Biochemist: The target is a metallo-beta-lactamase domain-containing protein from Panagrolaimus davidi, possibly just one domain of it, and the binder is a nanobody.

Target sequence: MLLLFQSNSTFLTPNVKIIKTPGHTSEDISVIVSNTDKYGTIAISGDIFISDKDIDFPMMWKKFSHDIHEQEHSRRELICAANFIVPGHGKVFKVSSEIKNGVNCGNNENGRNHGFSRGRFN

Starting nanobody: QVQLVESGGGLVQAGGSLRLSCAASRRLSDDNTMAWFRQAPGKEREFVAKIFVLHDFATYGDSVKGRFTISRDKGKNTVYLQMDSLKPEDTAVYYCAALEEMLMYVDESDVDYWGQGTQVTVSS

Structure prediction before any mutation:
Amino acid sequence: MLLLFQSNSTFLTPNVKIIKTPGHTSEDISVIVSNTDKYGTIAISGDIFISDKDIDFPMMWKKFSHDIHEQEHSRRELICAANFIVPGHGKVFKVSSEIKNGVNCGNNENGRNHGFSRGRFN
Amino acid sequence: QVQLVESGGGLVQAGGSLRLSCAASRRLSDDNTMAWFRQAPGKEREFVAKIFVLHDFATYGDSVKGRFTISRDKGKNTVYLQMDSLKPEDTAVYYCAALEEMLMYVDESDVDYWGQGTQVTVSS
Repeated sequence: MLLLFQSNSTFLTPNVKIIKTPGHTSEDISVIVSNTDKYGTIAISGDIFISDKDIDFPMMWKKFSHDIHEQEHSRRELICAANFIVPGHGKVFKVSSEIKNGVNCGNNENGRNHGFSRGRFN
Repeated sequence: QVQLVESGGGLVQAGGSLRLSCAASRRLSDDNTMAWFRQAPGKEREFVAKIFVLHDFATYGDSVKGRFTISRDKGKNTVYLQMDSLKPEDTAVYYCAALEEMLMYVDESDVDYWGQGTQVTVSS
């Protein structure tokens, strides 16, 4: 388990994936479980998300972050991948469409070839 | 409303192994966290290991990491603690615990249901 993978992710089973999500420490990982009956896709983030409250109060996670820019990237990846998140210090919470829009999770296409694509917040 | 019954405790020599079992009285929910705690005489109860029912993700206390393994049997509503390379300081009453929520860090106060405990004694 220690030297898990050379890439950013690896599958343990078809519906369980481990991804690298650094930022709170230099070596954080998250577990993504897909196709669950109750949660759809759920991400177990550890302290990448302290609790659901740190979305509205970013200093809750920023003041403990090893690298704020890495953690912002990791948080965005989890928000965009998951329907629910299990944070490090709180109850599982839903990743609402509002939250996904806040980090611009939509299907991004350059405007040159296709029409408007959703996913932009504001 | 969940009954937890531990078994498998006993006396073992240092360096030996034991496997504890915890049978739950009803089917475990995907929302549940199952855990083991232990309490040595005169000490506070301490976290040993936990497992999420949803997908078997497990974490361990620092003092047991690499020696103990938590697992479960979906068919039997049973959680196990395999204890290898046992030391005298592992001597304690071991408690099975259940939480109605998935929590990454499990504290004693988060536990919703406790088993009655099983004694593990490790002799020198």

What is the site like?

Structural biologist: Target strands supply a hydrophobic surface that includes Val16, Val31, Val33, Ile44 and Val86. Beside it lie loops carrying Thr36 to Tyr39, Gly46 and Asp47, and Pro87 to Val92. Numbering is sequential along each chain, with no antibody scheme. Every structure and outcome here is a computed prediction, with no measurement behind it.

Biochemist: Does F52H give the target a stronger partner than the starting design?

Structural biologist: No, a weaker one is predicted. The binder's Phe52, in CDR2, rests against target Ile44, while the histidine mutant cannot be placed reliably. A smaller, more polar ring is probably a poorer match for isoleucine.

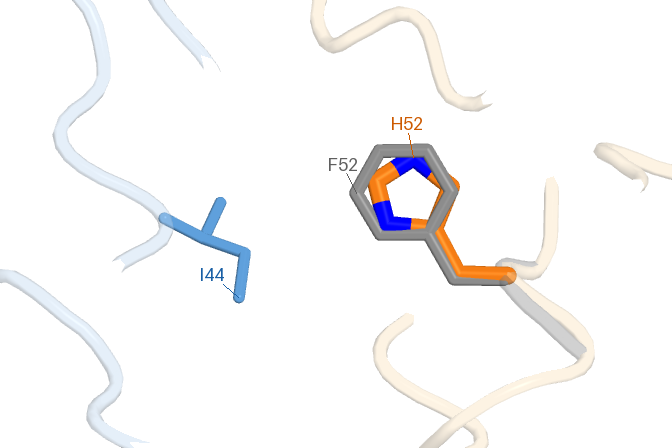
F52H beside target Ile44, with the old side chain gray, the new one orange and target residues blue. Throughout, dashed lines are the polar contacts of just the one model drawn; only those that persist from model to model count as bonds in the text.

Biochemist: Can H55W be regarded as beneficial?

Structural biologist: No, it is predicted to be highly detrimental. His55 of CDR2 lies against target Val16 and Val33. With tryptophan the binding arrangement becomes uncertain, perhaps because the double ring needs more room than these valines leave.

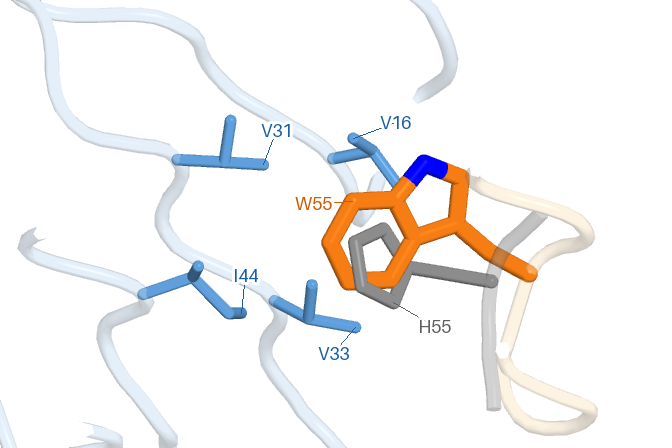
H55W with target Val16, Val31, Val33 and Ile44.

Biochemist: Would the L103F mutant be preferred over the starting design?

Structural biologist: No, the starting design is expected to bind better. Leu103 of CDR3 only grazes target Gly90, and the mutant has no dependable placement. So slight a contact does not explain the loss.

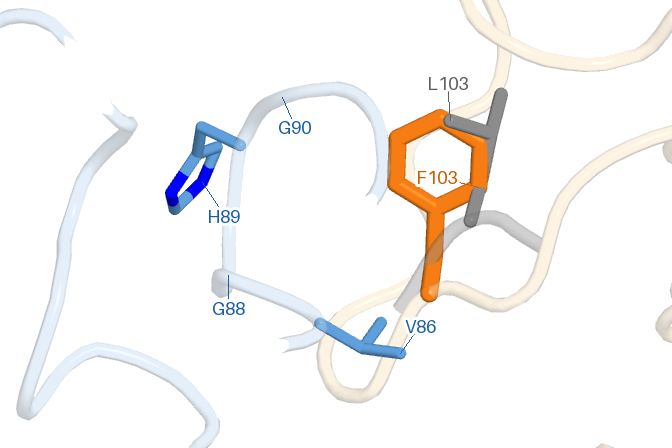
L103F with target Val86, Gly88, His89 and Gly90.

Biochemist: Does M102D make a stronger partner?

Structural biologist: No, a much weaker one in the predictions. Met102 of CDR3 nestles against target Tyr39 and Val86, whereas no trustworthy arrangement emerges with aspartate. Burying a short, charged side chain there would likely cost hydration with little in return.

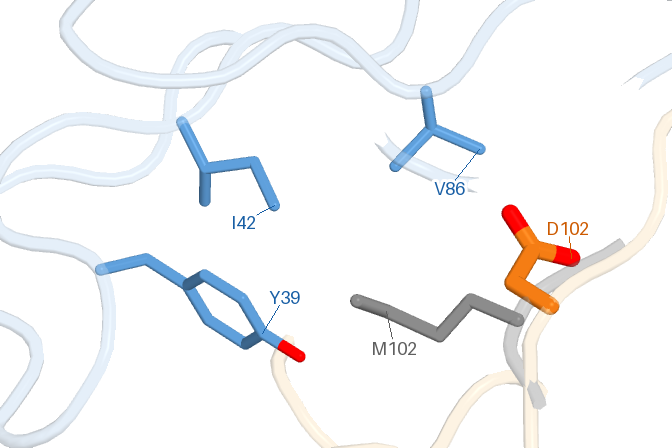
M102D laid onto the earlier pose, with target Tyr39, Ile42 and Val86.

Biochemist: Is Y105R beneficial for engaging the target?

Structural biologist: Yes, it is predicted to help, and this mutant becomes the current lead. Tyr105 of CDR3 hydrogen-bonds to target Asp47 and leans on Gly88 and His89. Arginine forms a salt bridge with Asp47, keeps touching His89, and hydrogen-bonds to both His89 and the Gly88 backbone. Its positive charge and multiple donors seem well matched to this polar corner.

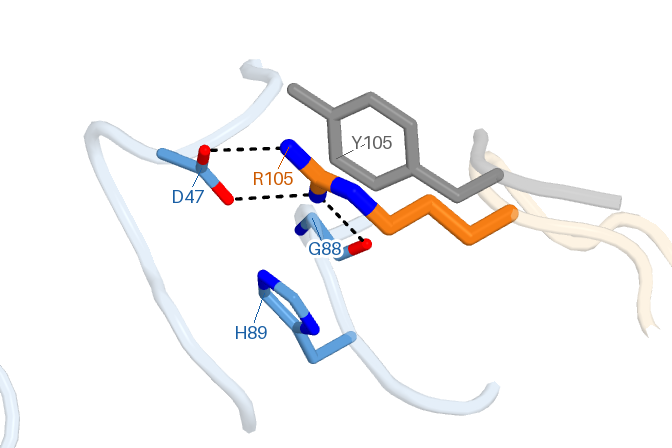
Y105R with target Asp47, Gly88 and His89.

Biochemist: Would L54H with F57W be preferred over the current lead?

Structural biologist: No, the lead is expected to bind far better. In its CDR2, Leu54 meets target Thr36 and Ile42, and Phe57 meets Val31 and Ile44. The double mutant's position is unresolved. Added polarity at 54 or bulk at 57 could be responsible, but the two cannot be separated.

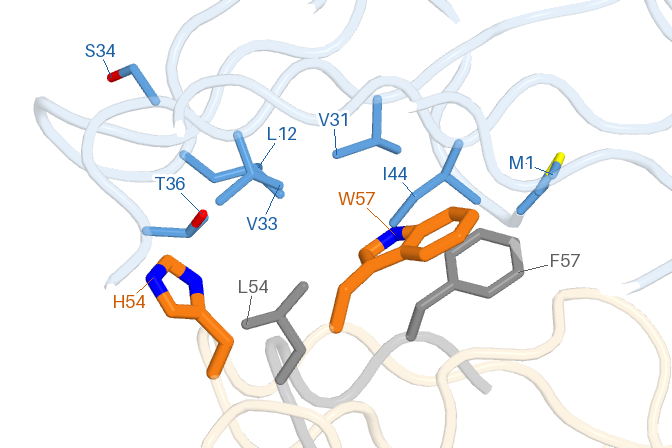
L54H and F57W with nearby target residues, including Val31, Thr36 and Ile44.

Biochemist: Does M104E give the target a stronger partner?

Structural biologist: No, a far weaker one is computed. Met104 of CDR3 covers target Ile44, Val86, Pro87 and Gly88, and the glutamate mutant cannot be positioned with any certainty. That patch offers no positive charge to compensate a carboxylate, which plausibly explains the loss.

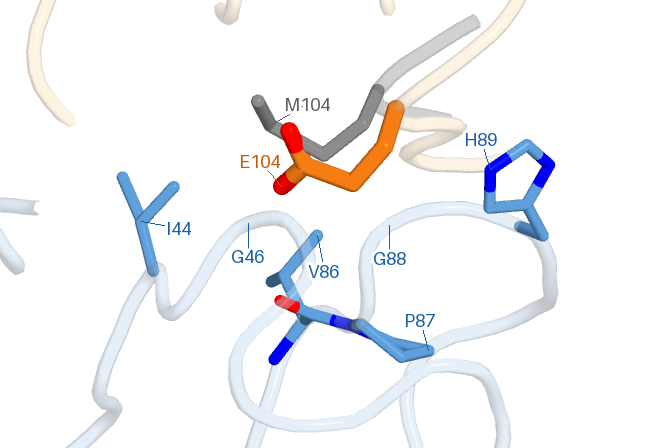
M104E laid onto the earlier pose, with target Ile44, Val86, Pro87 and Gly88.

Biochemist: Can D30E together with M102L be regarded as beneficial?

Structural biologist: Yes, the pair is predicted to help, and both join the current lead. Asp30 of CDR1 has no lasting contact, but the longer glutamate reaches target Thr36 and Asp37 and hydrogen-bonds to the backbone of Asp37 and Lys38, despite the like charge on Asp37. Leu102 keeps methionine's contacts with target Tyr39 and Val86, while the binder's Glu101 stops resting against target Lys91. The added reach is suggestive, but neither substitution can take the credit alone.

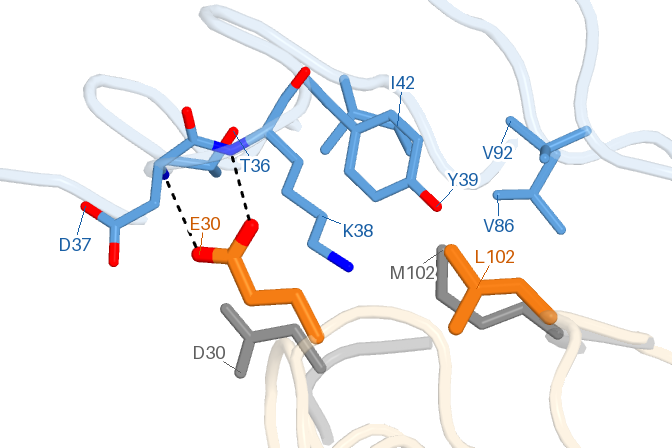
D30E and M102L with target Thr36, Asp37, Lys38, Tyr39 and Val86.

Biochemist: Would L54I be preferred over the current lead?

Structural biologist: Yes, it is modelled as binding better and is carried forward. Isoleucine retains leucine's contacts with target Thr36 and Ile42 and adds Tyr39. The two side chains are equal in size and similarly hydrophobic, so branching closer to the backbone probably improves the fit.

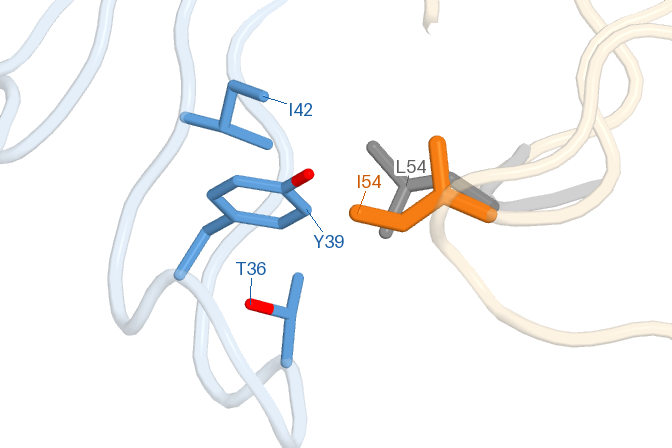
L54I with target Thr36, Tyr39 and Ile42.

Biochemist: Does E30L with F57Y make a stronger partner?

Structural biologist: No, a much weaker one is predicted. Leu30 loses glutamate's hold on the target's Thr36 to Lys38 stretch, and its side chain cannot accept hydrogen bonds. Tyr57 still meets target Val31 and Ile44, as phenylalanine does. The lost bonds are a plausible cause, but the binder also shifts, and the new hydroxyl may contribute.

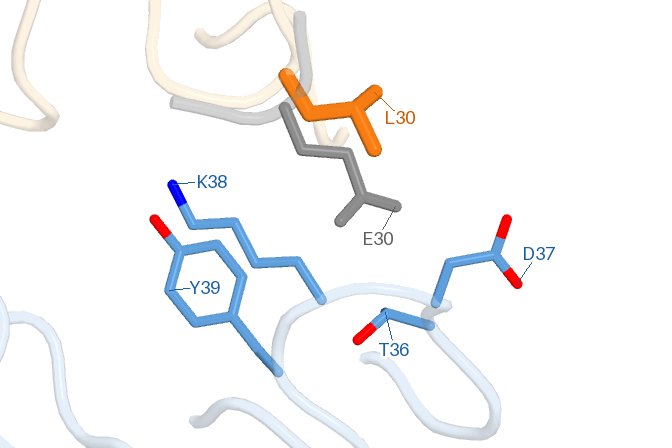
E30L with target Thr36, Asp37, Lys38 and Tyr39.

Biochemist: Is I54T combined with R105Y beneficial?

Structural biologist: No, it is computed to be strongly detrimental. Thr54 gives up isoleucine's snug contacts and only brushes target Val33 and Thr36. Tyr105 loses arginine's salt bridge and hydrogen bonds, merely skimming target Gly46, and the binder's His55 leaves target Val16. Tyrosine does reach target Asp47 in the starting design, so its contacts appear to depend on the rest of the binder.

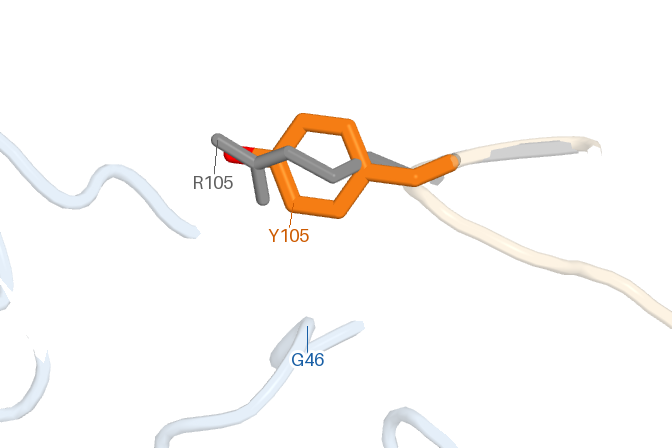
R105Y near target Gly46, with the old binder laid onto the new pose.

Biochemist: Would I54R with R105P be preferred?

Structural biologist: No, the current lead is predicted to bind much better. The mutant has no reliable binding arrangement. Arg54 would bring charge to the spot by target Tyr39 and Ile42, while Pro105 cannot form the bridge to target Asp47 and constrains CDR3. Either substitution might be enough.

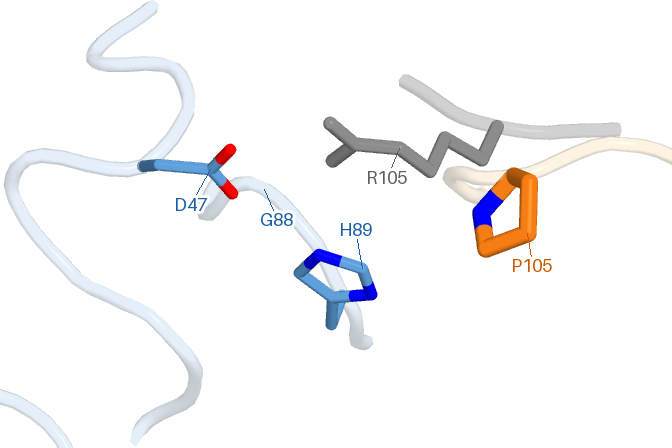
R105P laid onto the earlier pose, with target Asp47, Gly88 and His89.

Biochemist: Does L103D give the target a stronger partner?

Structural biologist: No, a far weaker one is expected. In the current lead, Leu103 lies against target Lys91, but aspartate makes no persistent contact, despite the opposite charges. The binder's Phe52 loses target Val86, Phe57 loses Ile44, and Arg105 loses its bond to Gly88, although His55 gains Ile44. Leucine may help hold CDR3 in a shape that seats the other contacts.

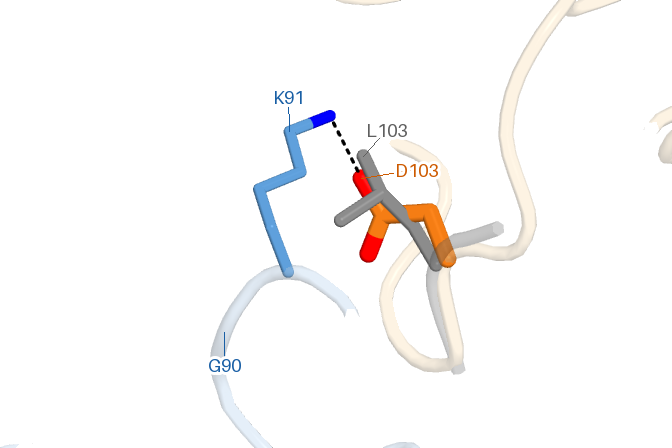
L103D with target Gly90 and Lys91.

Biochemist: Can E30F with D31N be regarded as beneficial?

Structural biologist: No, the pair is predicted to be very harmful. In the lead, Glu30 bonds to the target's loop backbone, while its neighbor Asp31 forms a salt bridge with target Lys38 and a hydrogen bond to Tyr39. The mutant's placement is uncertain. Removing both carboxylates probably loosens CDR1, though each one's share is unknown.

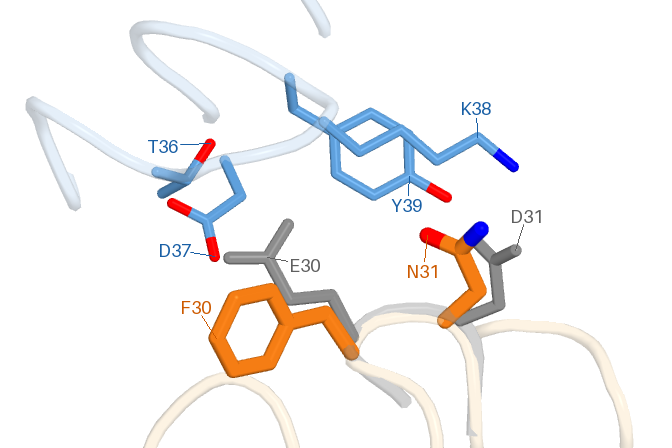
E30F and D31N laid onto the earlier pose, with target Thr36, Asp37, Lys38 and Tyr39.

Biochemist: Would F57P be preferred over the current lead?

Structural biologist: No, the lead binds far better in the predictions. The binder's Phe57 spans target Val31 and Ile44, whereas proline touches only Ile44. Its short reach likely leaves hydrophobic surface uncovered, and its ring may distort CDR2.

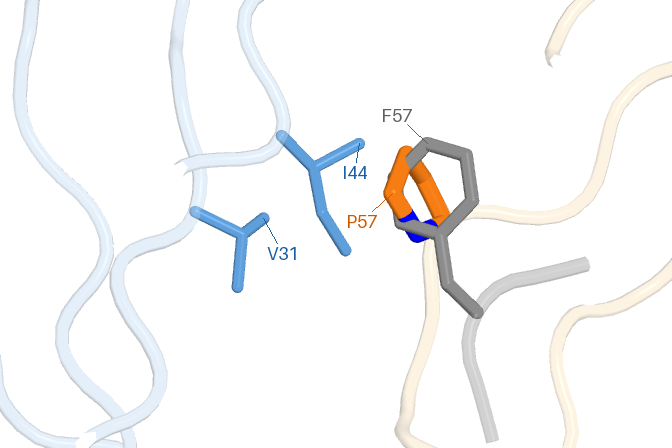
F57P with target Val31 and Ile44.

Biochemist: Does F57L with M104Y make a stronger partner?

Structural biologist: Yes, a stronger one is predicted, and this becomes the current lead. Leu57 keeps target Val31 and trades Ile44 for Leu12. Tyr104 keeps target Gly46 and Gly88 and trades Pro87 for Ile44, while the binder's Phe52 loses target Val86. Glycines leave room for a flat ring, and the substitutions may complement each other around Ile44, but only the pair's benefit is established.

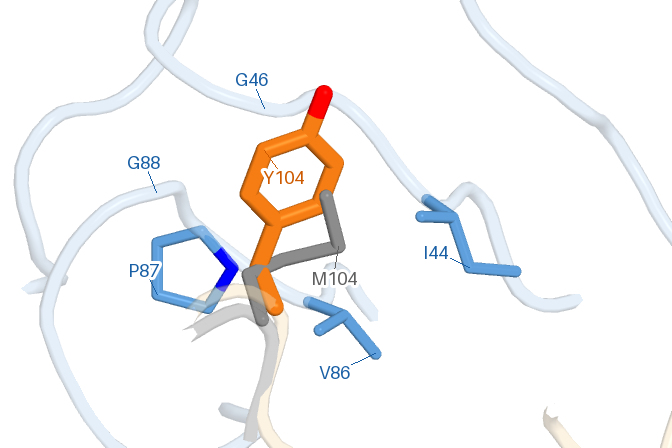
M104Y with target Ile44, Gly46, Val86, Pro87 and Gly88.

Biochemist: Is L102F beneficial for engaging the target?

Structural biologist: No, it is computed to be detrimental. Phenylalanine keeps leucine's contacts with target Tyr39 and Val86 and adds Ile42 and Val92. The binder's Asp31 settles against target Tyr39, but Ile54 loses it. The ring may crowd its neighbors, so touching more residues need not mean fitting better.

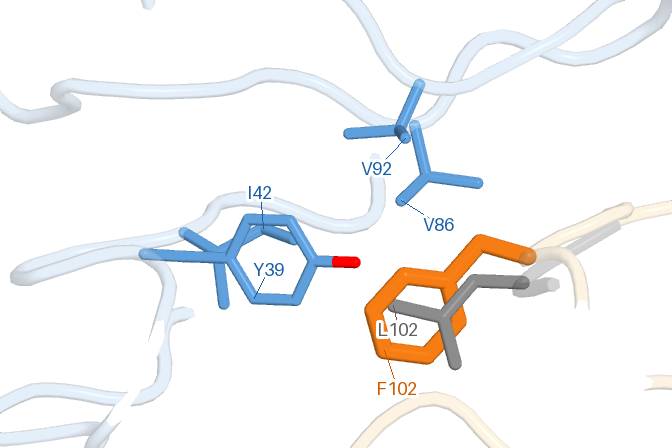
L102F with target Tyr39, Ile42, Val86 and Val92.

Biochemist: Would the D31F mutant be preferred?

Structural biologist: No, the current lead is expected to bind much better. The binder's Phe31 has no stable contact, forfeiting aspartate's salt bridge to target Lys38 and hydrogen bond to Tyr39. Glu30 also lets go of target Asp37, although His55 gains Ile44. This suggests Asp31 anchors the neighboring part of CDR1 too.

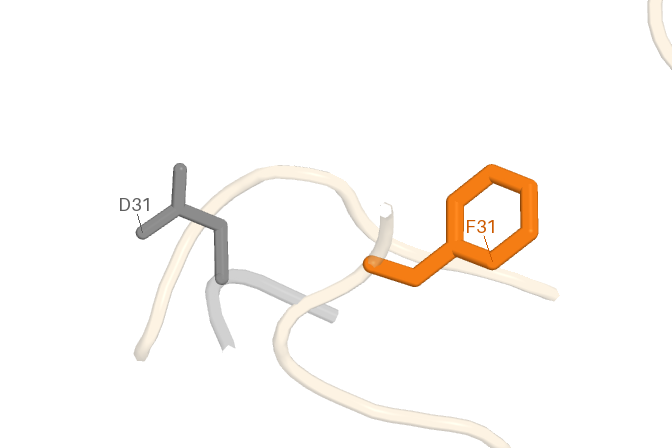
D31F with the old binder laid onto the new pose, and no target residue close enough to be drawn.

Biochemist: Which design is best overall?

Structural biologist: The one carrying D30E, L54I, F57L, M102L, M104Y and Y105R. It is predicted to bind far better than the start, and its interface is modelled with confidence.

Final nanobody: QVQLVESGGGLVQAGGSLRLSCAASRRLSEDNTMAWFRQAPGKEREFVAKIFVIHDLATYGDSVKGRFTISRDKGKNTVYLQMDSLKPEDTAVYYCAALEELLYRVDESDVDYWGQGTQVTVSS

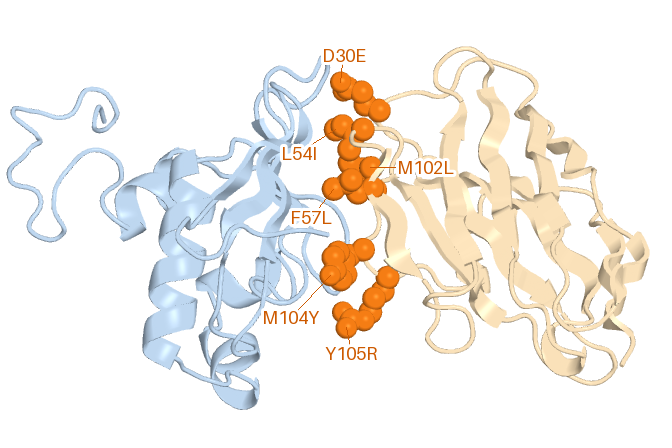
The whole final complex, with the target pale blue, the binder pale orange and side chains that differ from the start as orange spheres.

Biochemist: What does this target want from a binder?

Structural biologist: The predictions favor a closely fitted hydrophobic center with charged anchors beside it. One anchor is the binder's Asp31, paired with target Lys38 and supported by Glu30 bonding to the loop backbone. The other is Arg105, facing target Asp47, Gly88 and His89.

In the center, they favor the binder's Phe52 against target Ile44, Ile54 by Thr36 and Tyr39, and the compact His55 ring over the valines. Medium aliphatic side chains suit binder positions 57 and 102, with Tyr104 over the target's glycines, although those choices, like Glu30, come from paired substitutions. Leucine is favored at 103 despite its sparse contacts.

They disfavor acidic side chains at binder positions 102 to 104, larger rings at 55, phenylalanine at 102 or 103, histidine at 52, proline at 57, and giving up either charged anchor.